Q: What chemical problem does this site on the DUF3108 domain-containing protein from Bacteroidota pose?

A: A binder must cover nonpolar side chains scattered over strands and loops while accommodating nearby charges and exposed backbone. All structures and binding outcomes here come from computed models, not measurements.

Q: Here is the target: MKWLIIPLLIFPFMLSAQKEIKLKRRYLAKYEGTVPAYSMGSALEVVDVEETPITVTIGKRFIYTTIGDRKLQGTYKVMFEADKYYLLDATMTGQMVNERILVYKRGKRIARDGMYPQPLADLKKTRRRK

And the starting binder: SAPERAREIIDKFFQAFKEAREKNPEIEIISEPEYYEGDDGDYYVYYYYFEDDDGNEYFMFLKEKAPNQ

Backbone model:
């Protein structure tokens, strides 16, 4: 006879109280900059990519990126908040590898680490109202 | 264009990796950075490699200038 051990003590008070860190509203903006030039390739092919304009628009839950003519969108989570920045982890549609973004608390700027595999890009907040 | 071709190379590599992991979830990408010193500045070259269960080998690389001069 098999013993069915049912964990009847499923804690209904599961600590779902881990509070999601929210990016403050003033950082929700459009940022612009460039991706530095780089080379990449495979066994028989090398591609040299020139410096390419990039924009990143950070919304409440969504993130929109343009790199040259390509448009990408995804969602993000705030991984942690430090004294001088937030670290975001962005899941972009159609990418296997997430992007990391530092949102600096000063200077109206972000740094995007294209972990996959693009050089780090520094971007500055655009001026929309003027 | 070059950025589009670069993306295609990346996408092909990771599509192959996704398919390989469907057959064997333990397959992992090996990443091997190499550092080069030159008169024009220093470089990092990152190599990305995996082998699927059929013995096919896949790789790509990225070359960028090192930030330190």

What does changing the binder by A6G+R7L+Y48F do?

A: It is predicted to diminish binding. In the starting design, helix residue A6 touches target M40, R7 hydrogen-bonds to target Q95, and strand residue Y48 meets target P117. The candidate has no reliable placement, though glycine may loosen the helix and leucine cannot make that bond.

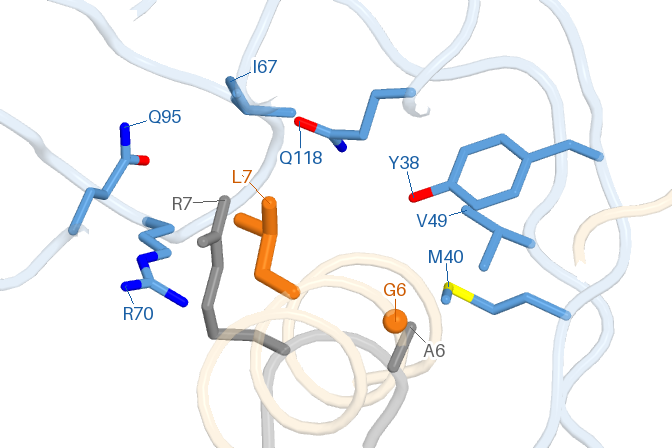
R7L and A6G near target M40, R70 and Q95, with old side chains gray, new ones orange and target residues blue. Dashes in these pictures mark polar contacts in a single prediction; the text follows the consensus of the predictions, so the two can differ.

Q: And F14K+F61R+L62F?

A: This is a far poorer predicted binder, with no dependable pose. Helix residue F14 originally covers target M96, V97 and Y116, while strand residues F61 and L62 cover target M40 and Y38, respectively. Charges probably suit the two phenylalanine sites badly.

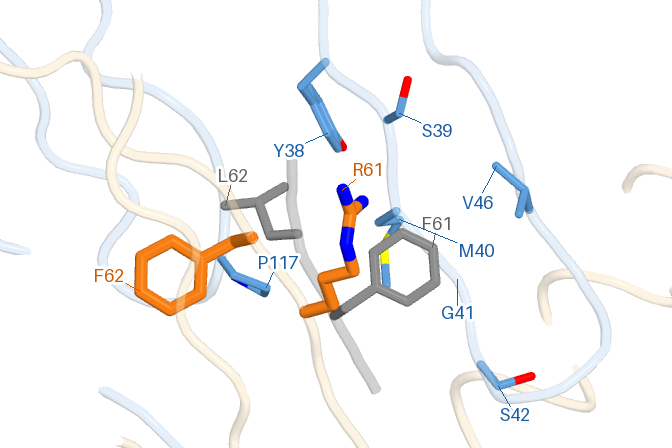
F61R and L62F overlaid on the earlier pose near target Y38, M40 and V46.

Q: What about Y48L+F59A+E64D?

A: The combination is computed to be unfavorable. It removes the rings against target P117, S42 and A43, and shortens E64, which grazes target P119. The pose is too uncertain to assign blame.

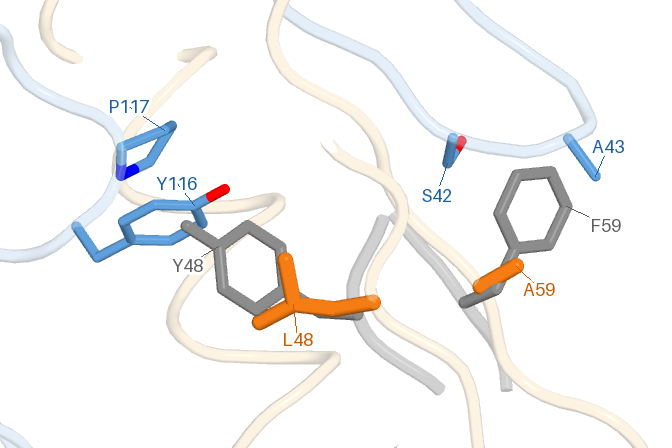
F59A and Y48L near target S42, A43 and P117.

Q: How does A2L+F59Y+F61L fare?

A: It is a poorer predicted binder and cannot be placed with confidence. A2 starts beside target V49 and F59 beside target S42. Losing the F61 ring over target M40, G41 and V46 is one possible cause.

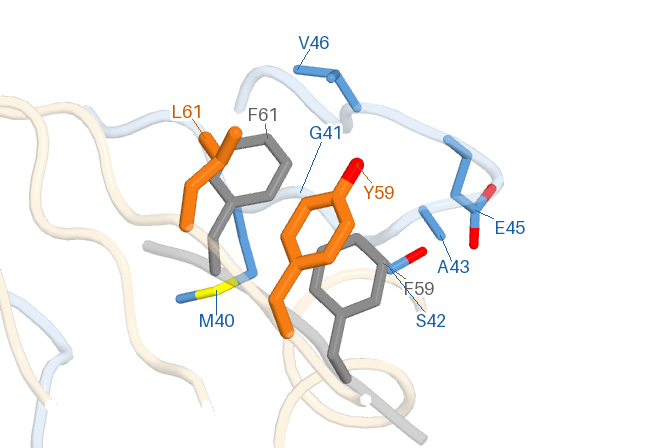
F61L and F59Y near target M40, S42 and V46.

Q: And R5K+I10L+K65R?

A: Predicted binding is essentially unchanged, so the starting design stays. K5 preserves the salt bridge to target E45, L10 keeps the nonpolar contacts and adds target M115, and position 65 still has no steady partner.

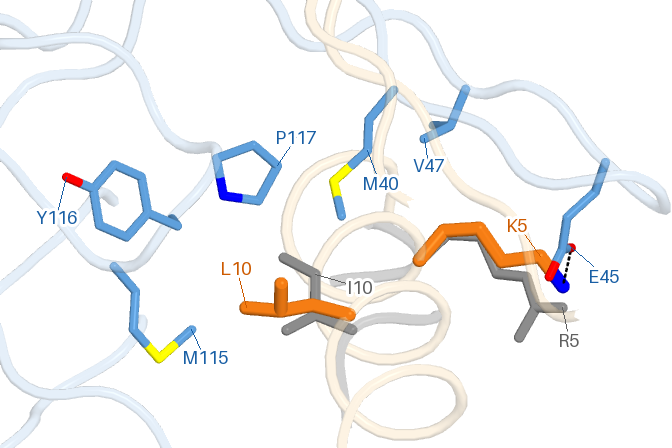
I10L and R5K near target M40, E45 and M115.

Q: What follows from A6L+F14Y?

A: The pair is predicted to diminish binding, leaving no trustworthy pose. Leucine might crowd the spot where A6 meets target M40, but the hydroxyl added near target M96 and V97 is not assessed separately.

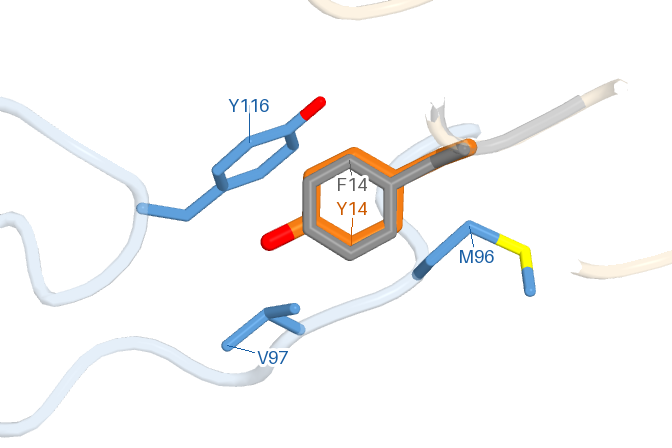
F14Y overlaid on the earlier pose near target M96, V97 and Y116.

Q: And A6M+F61L+L62I?

A: This is computed to be strongly unfavorable, and its placement is unresolved. The changes reshape two contacts with target M40 and another with target Y38 and P117. All remain nonpolar, suggesting that shape matters too.

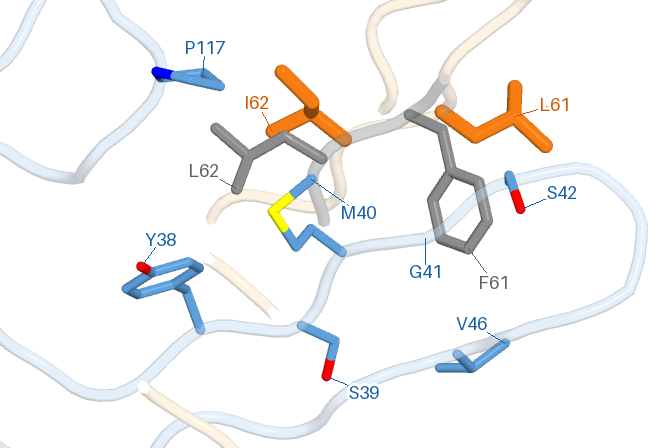
F61L and L62I overlaid on the earlier pose near target Y38, M40 and P117.

Q: What does F59Y+E64Y do?

A: It is predicted to boost binding and becomes the best design so far. Where E64 only grazed target P119, Y64 rests against both that proline and target Y38, and neighboring L62 gains contacts. A ring plausibly suits this surface better than a charge. Y59 keeps target S42 but loses A43.

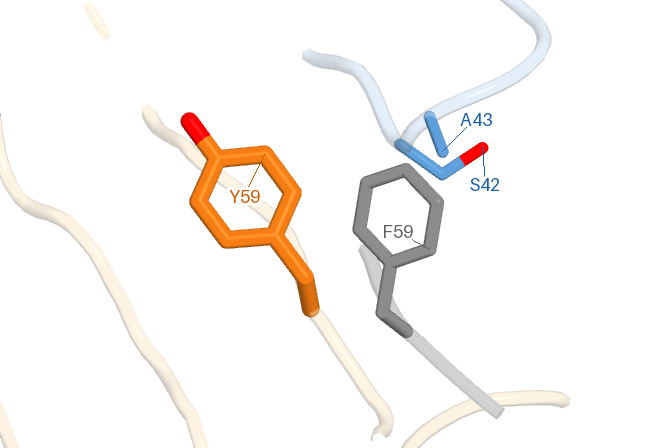
F59Y near target S42 and A43.

Q: Building on that, what about R5P+F14L+K63H?

A: The candidate is a poorer predicted binder, and its pose shifts. P5 loses the salt bridge to target E45 and may strain the helix. L14 retains target M96 but loses V97 and Y116. H63 preserves the backbone hydrogen bond to target S39.

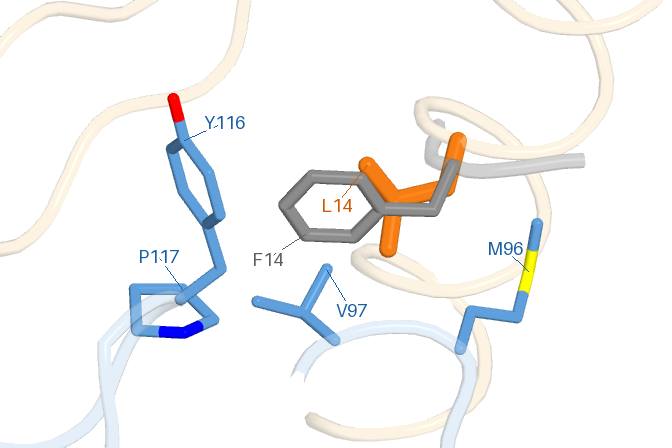
F14L near target M96, V97 and Y116.

Q: And R7Y+I10V+F14Y?

A: These changes are computed to be favorable and are carried forward. R7 sat near the like charge of target R70, whereas Y7 lies against target R70 and Y116 and hydrogen-bonds to Q118, probably relieving repulsion. V10 adds target Y116, while Y14 keeps target M96 and V97. The earlier setback with F14Y may therefore reflect A6L or the different background.

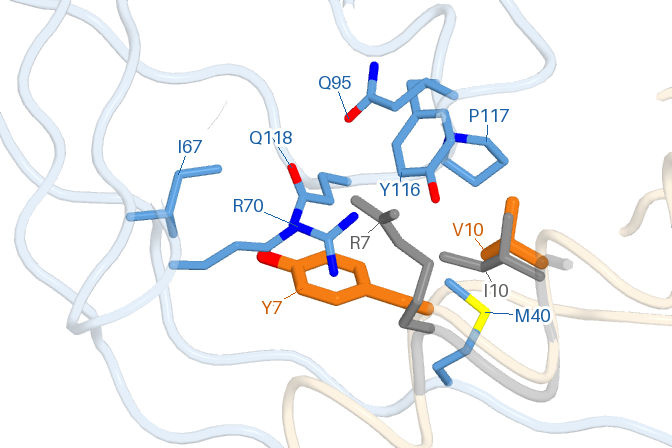
R7Y and I10V near target M40, R70, Y116 and Q118.

Q: What about M60L+K63R?

A: Predicted binding holds level, and neither change is kept. L60 settles against target M40 and P117, where methionine made only glancing contacts, but binder A6 and I9 lose M40, perhaps offsetting that. R63 retains the backbone bond to target S39.

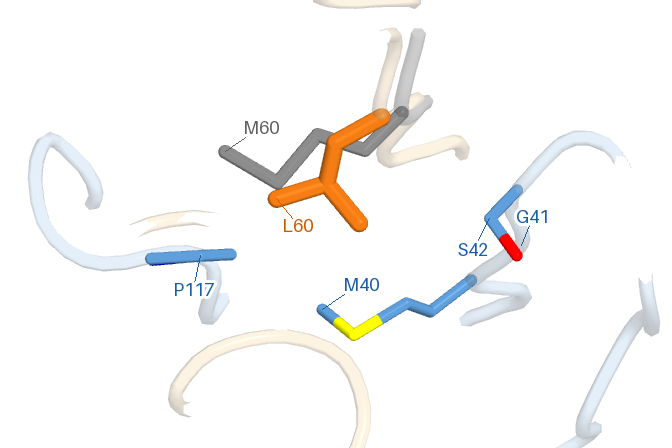
M60L near target M40 and P117.

Q: And Y7F+L62F+Y64R?

A: They are predicted to diminish binding sharply, and no reliable pose emerges. F7 lacks the hydroxyl for bonding to target Q118, R64 replaces the ring on target Y38 and P119, and F62 adds bulk where leucine already fits against target Y38 and P117. Any could contribute.

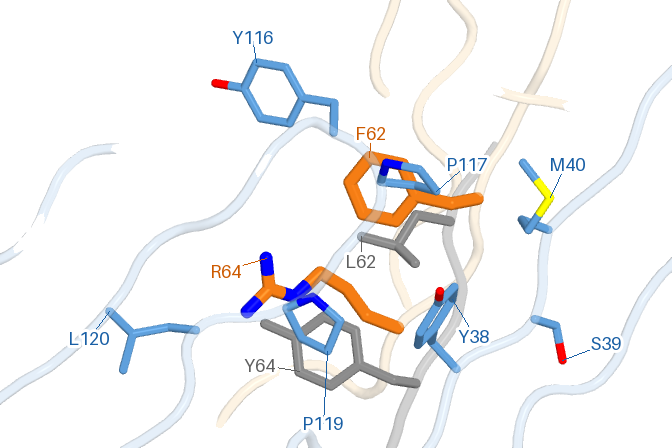
L62F and Y64R near target Y38, P117 and P119.

Q: How does V10I+Q15M compare?

A: It is a poorer predicted binder. I10 still touches target M40, Y116 and P117, and helix residue 15 still touches target M96, so the contacts do not explain the decline.

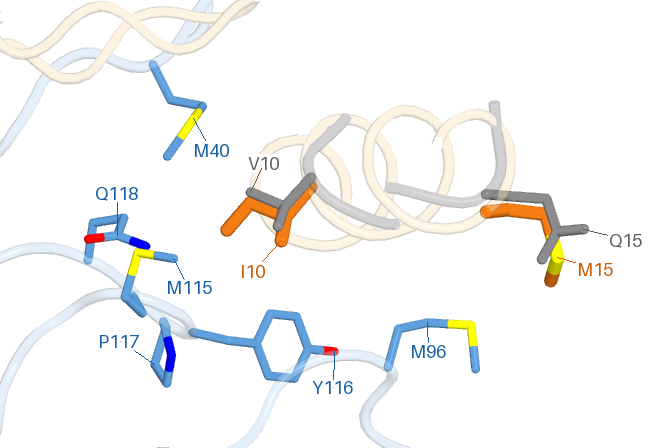
V10I and Q15M near target M40, M96 and Y116.

Q: And P3L+V10A+F61W?

A: This is a better predicted binder and the new best design so far. Proline only brushed target V49, but L3 engages both V49 and I67. W61 adds target S39 and keeps its backbone bond to target G41. A10 retains only target Y116, which binder D11 now also reaches. Broader coverage may help, though no change is isolated.

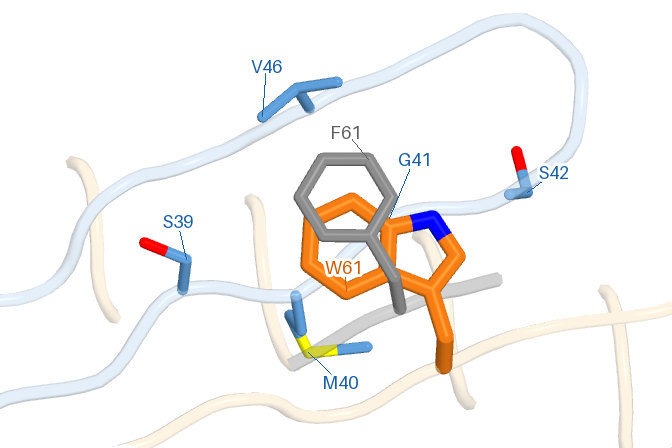
F61W near target S39, M40, G41 and V46.

Q: What happens with Y14F+Y35E+W61F?

A: The result is computed to be unfavorable. F14 keeps target V97 but loses M96 and Y116, and E35 gives up faint contacts with target K2 and W3. F61 keeps tryptophan's partners, but binder Y48 and M60 lose target P117. Thinner packing may be responsible.

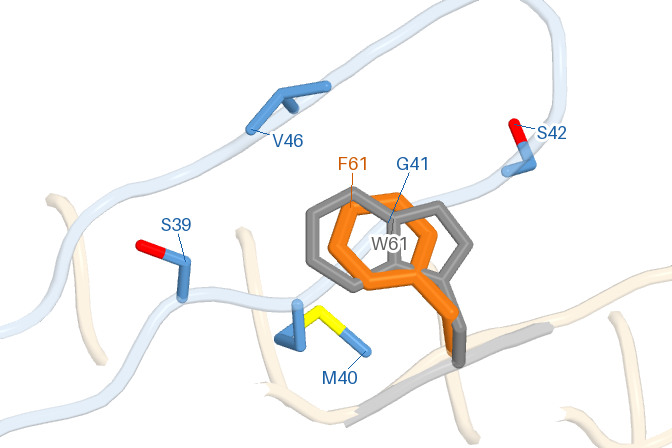
W61F near target S39, M40, G41 and V46.

Q: And Q15K+K18F?

A: They make little difference to predicted binding and are not adopted. K15 touches target M96 as glutamine did. F18 newly reaches it from the helix, without apparent benefit.

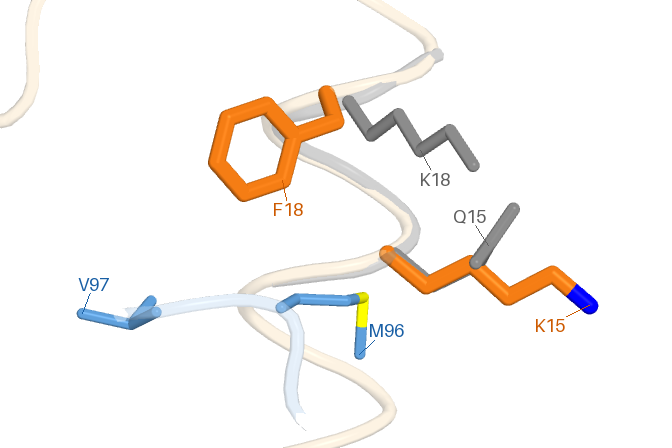
Q15K and K18F near target M96 and V97.

Q: What about Q15K+Y36E+Y59A?

A: The computed outcome is about even, so the best design so far stands. K15 keeps target M96, E36 loses a marginal contact with target K2, and A59 only skims target S42 and A43. The ring at 59 seems dispensable here.

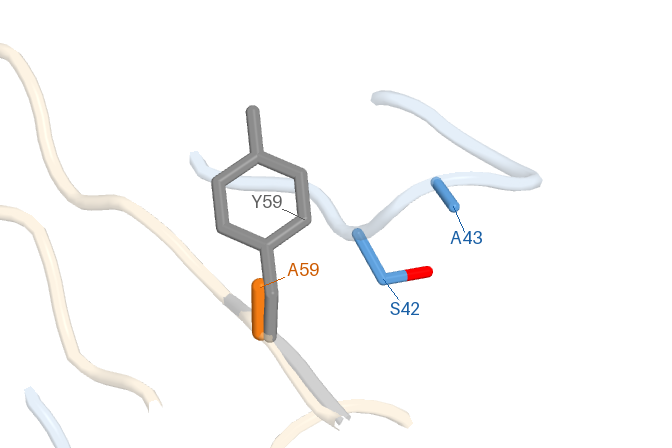
Y59A near target S42 and A43.

Q: And W61M+Y64L?

A: The pair is predicted to diminish binding. M61 keeps the backbone bond to target G41 but loses target S39 and M40, while L64 keeps target P119 but loses Y38. These smaller side chains probably cover less surface than the rings.

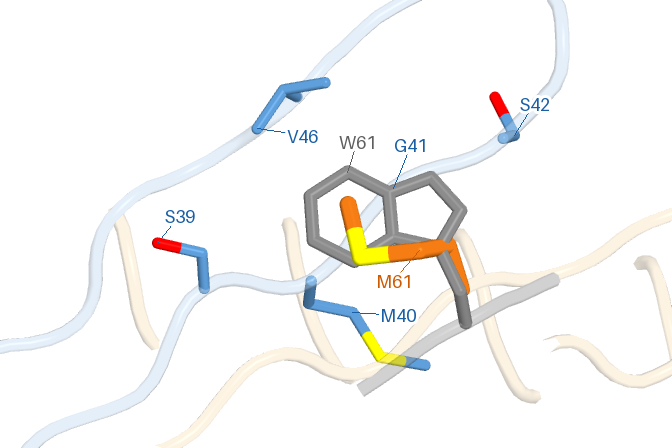
W61M near target S39, M40, G41 and V46.

Q: Which design is best overall?

A: The one carrying P3L+R7Y+I10A+F14Y+F59Y+F61W+E64Y, a far better predicted binder than the start, with a confidently modeled interface.

Its sequence is: SALERAYEIADKFYQAFKEAREKNPEIEIISEPEYYEGDDGDYYVYYYYFEDDDGNEYYMWLKYKAPNQ

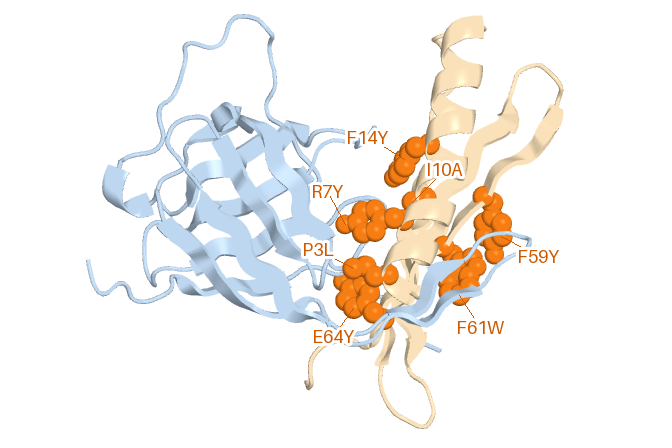
The final complex, with the target pale blue, the binder pale orange and side chains that differ from the start as orange spheres.

Q: What does this target want from a binder?

A: The predictions favor a strand whose backbone bonds to target G41 and S39 through positions 61 and 63, the latter tolerating a different side chain. They favor tryptophan at 61 over target M40 and V46, leucine at 62 against target Y38 and P117, and tyrosine at 64 against target Y38 and P119.

On the helix, they favor leucine at 3 for target V49 and I67, alanine at 6 and 10, tyrosine at 7 beside target R70 and Q118, and tyrosine at 14 over target M96, V97 and Y116. Positions 18 and 59 appear more forgiving.

Because changes come in groups, individual preferences remain inferences. The predictions argue against replacing A6 or L62, giving up the rings at 14, 61 or 64, and placing a positive charge beside target R70.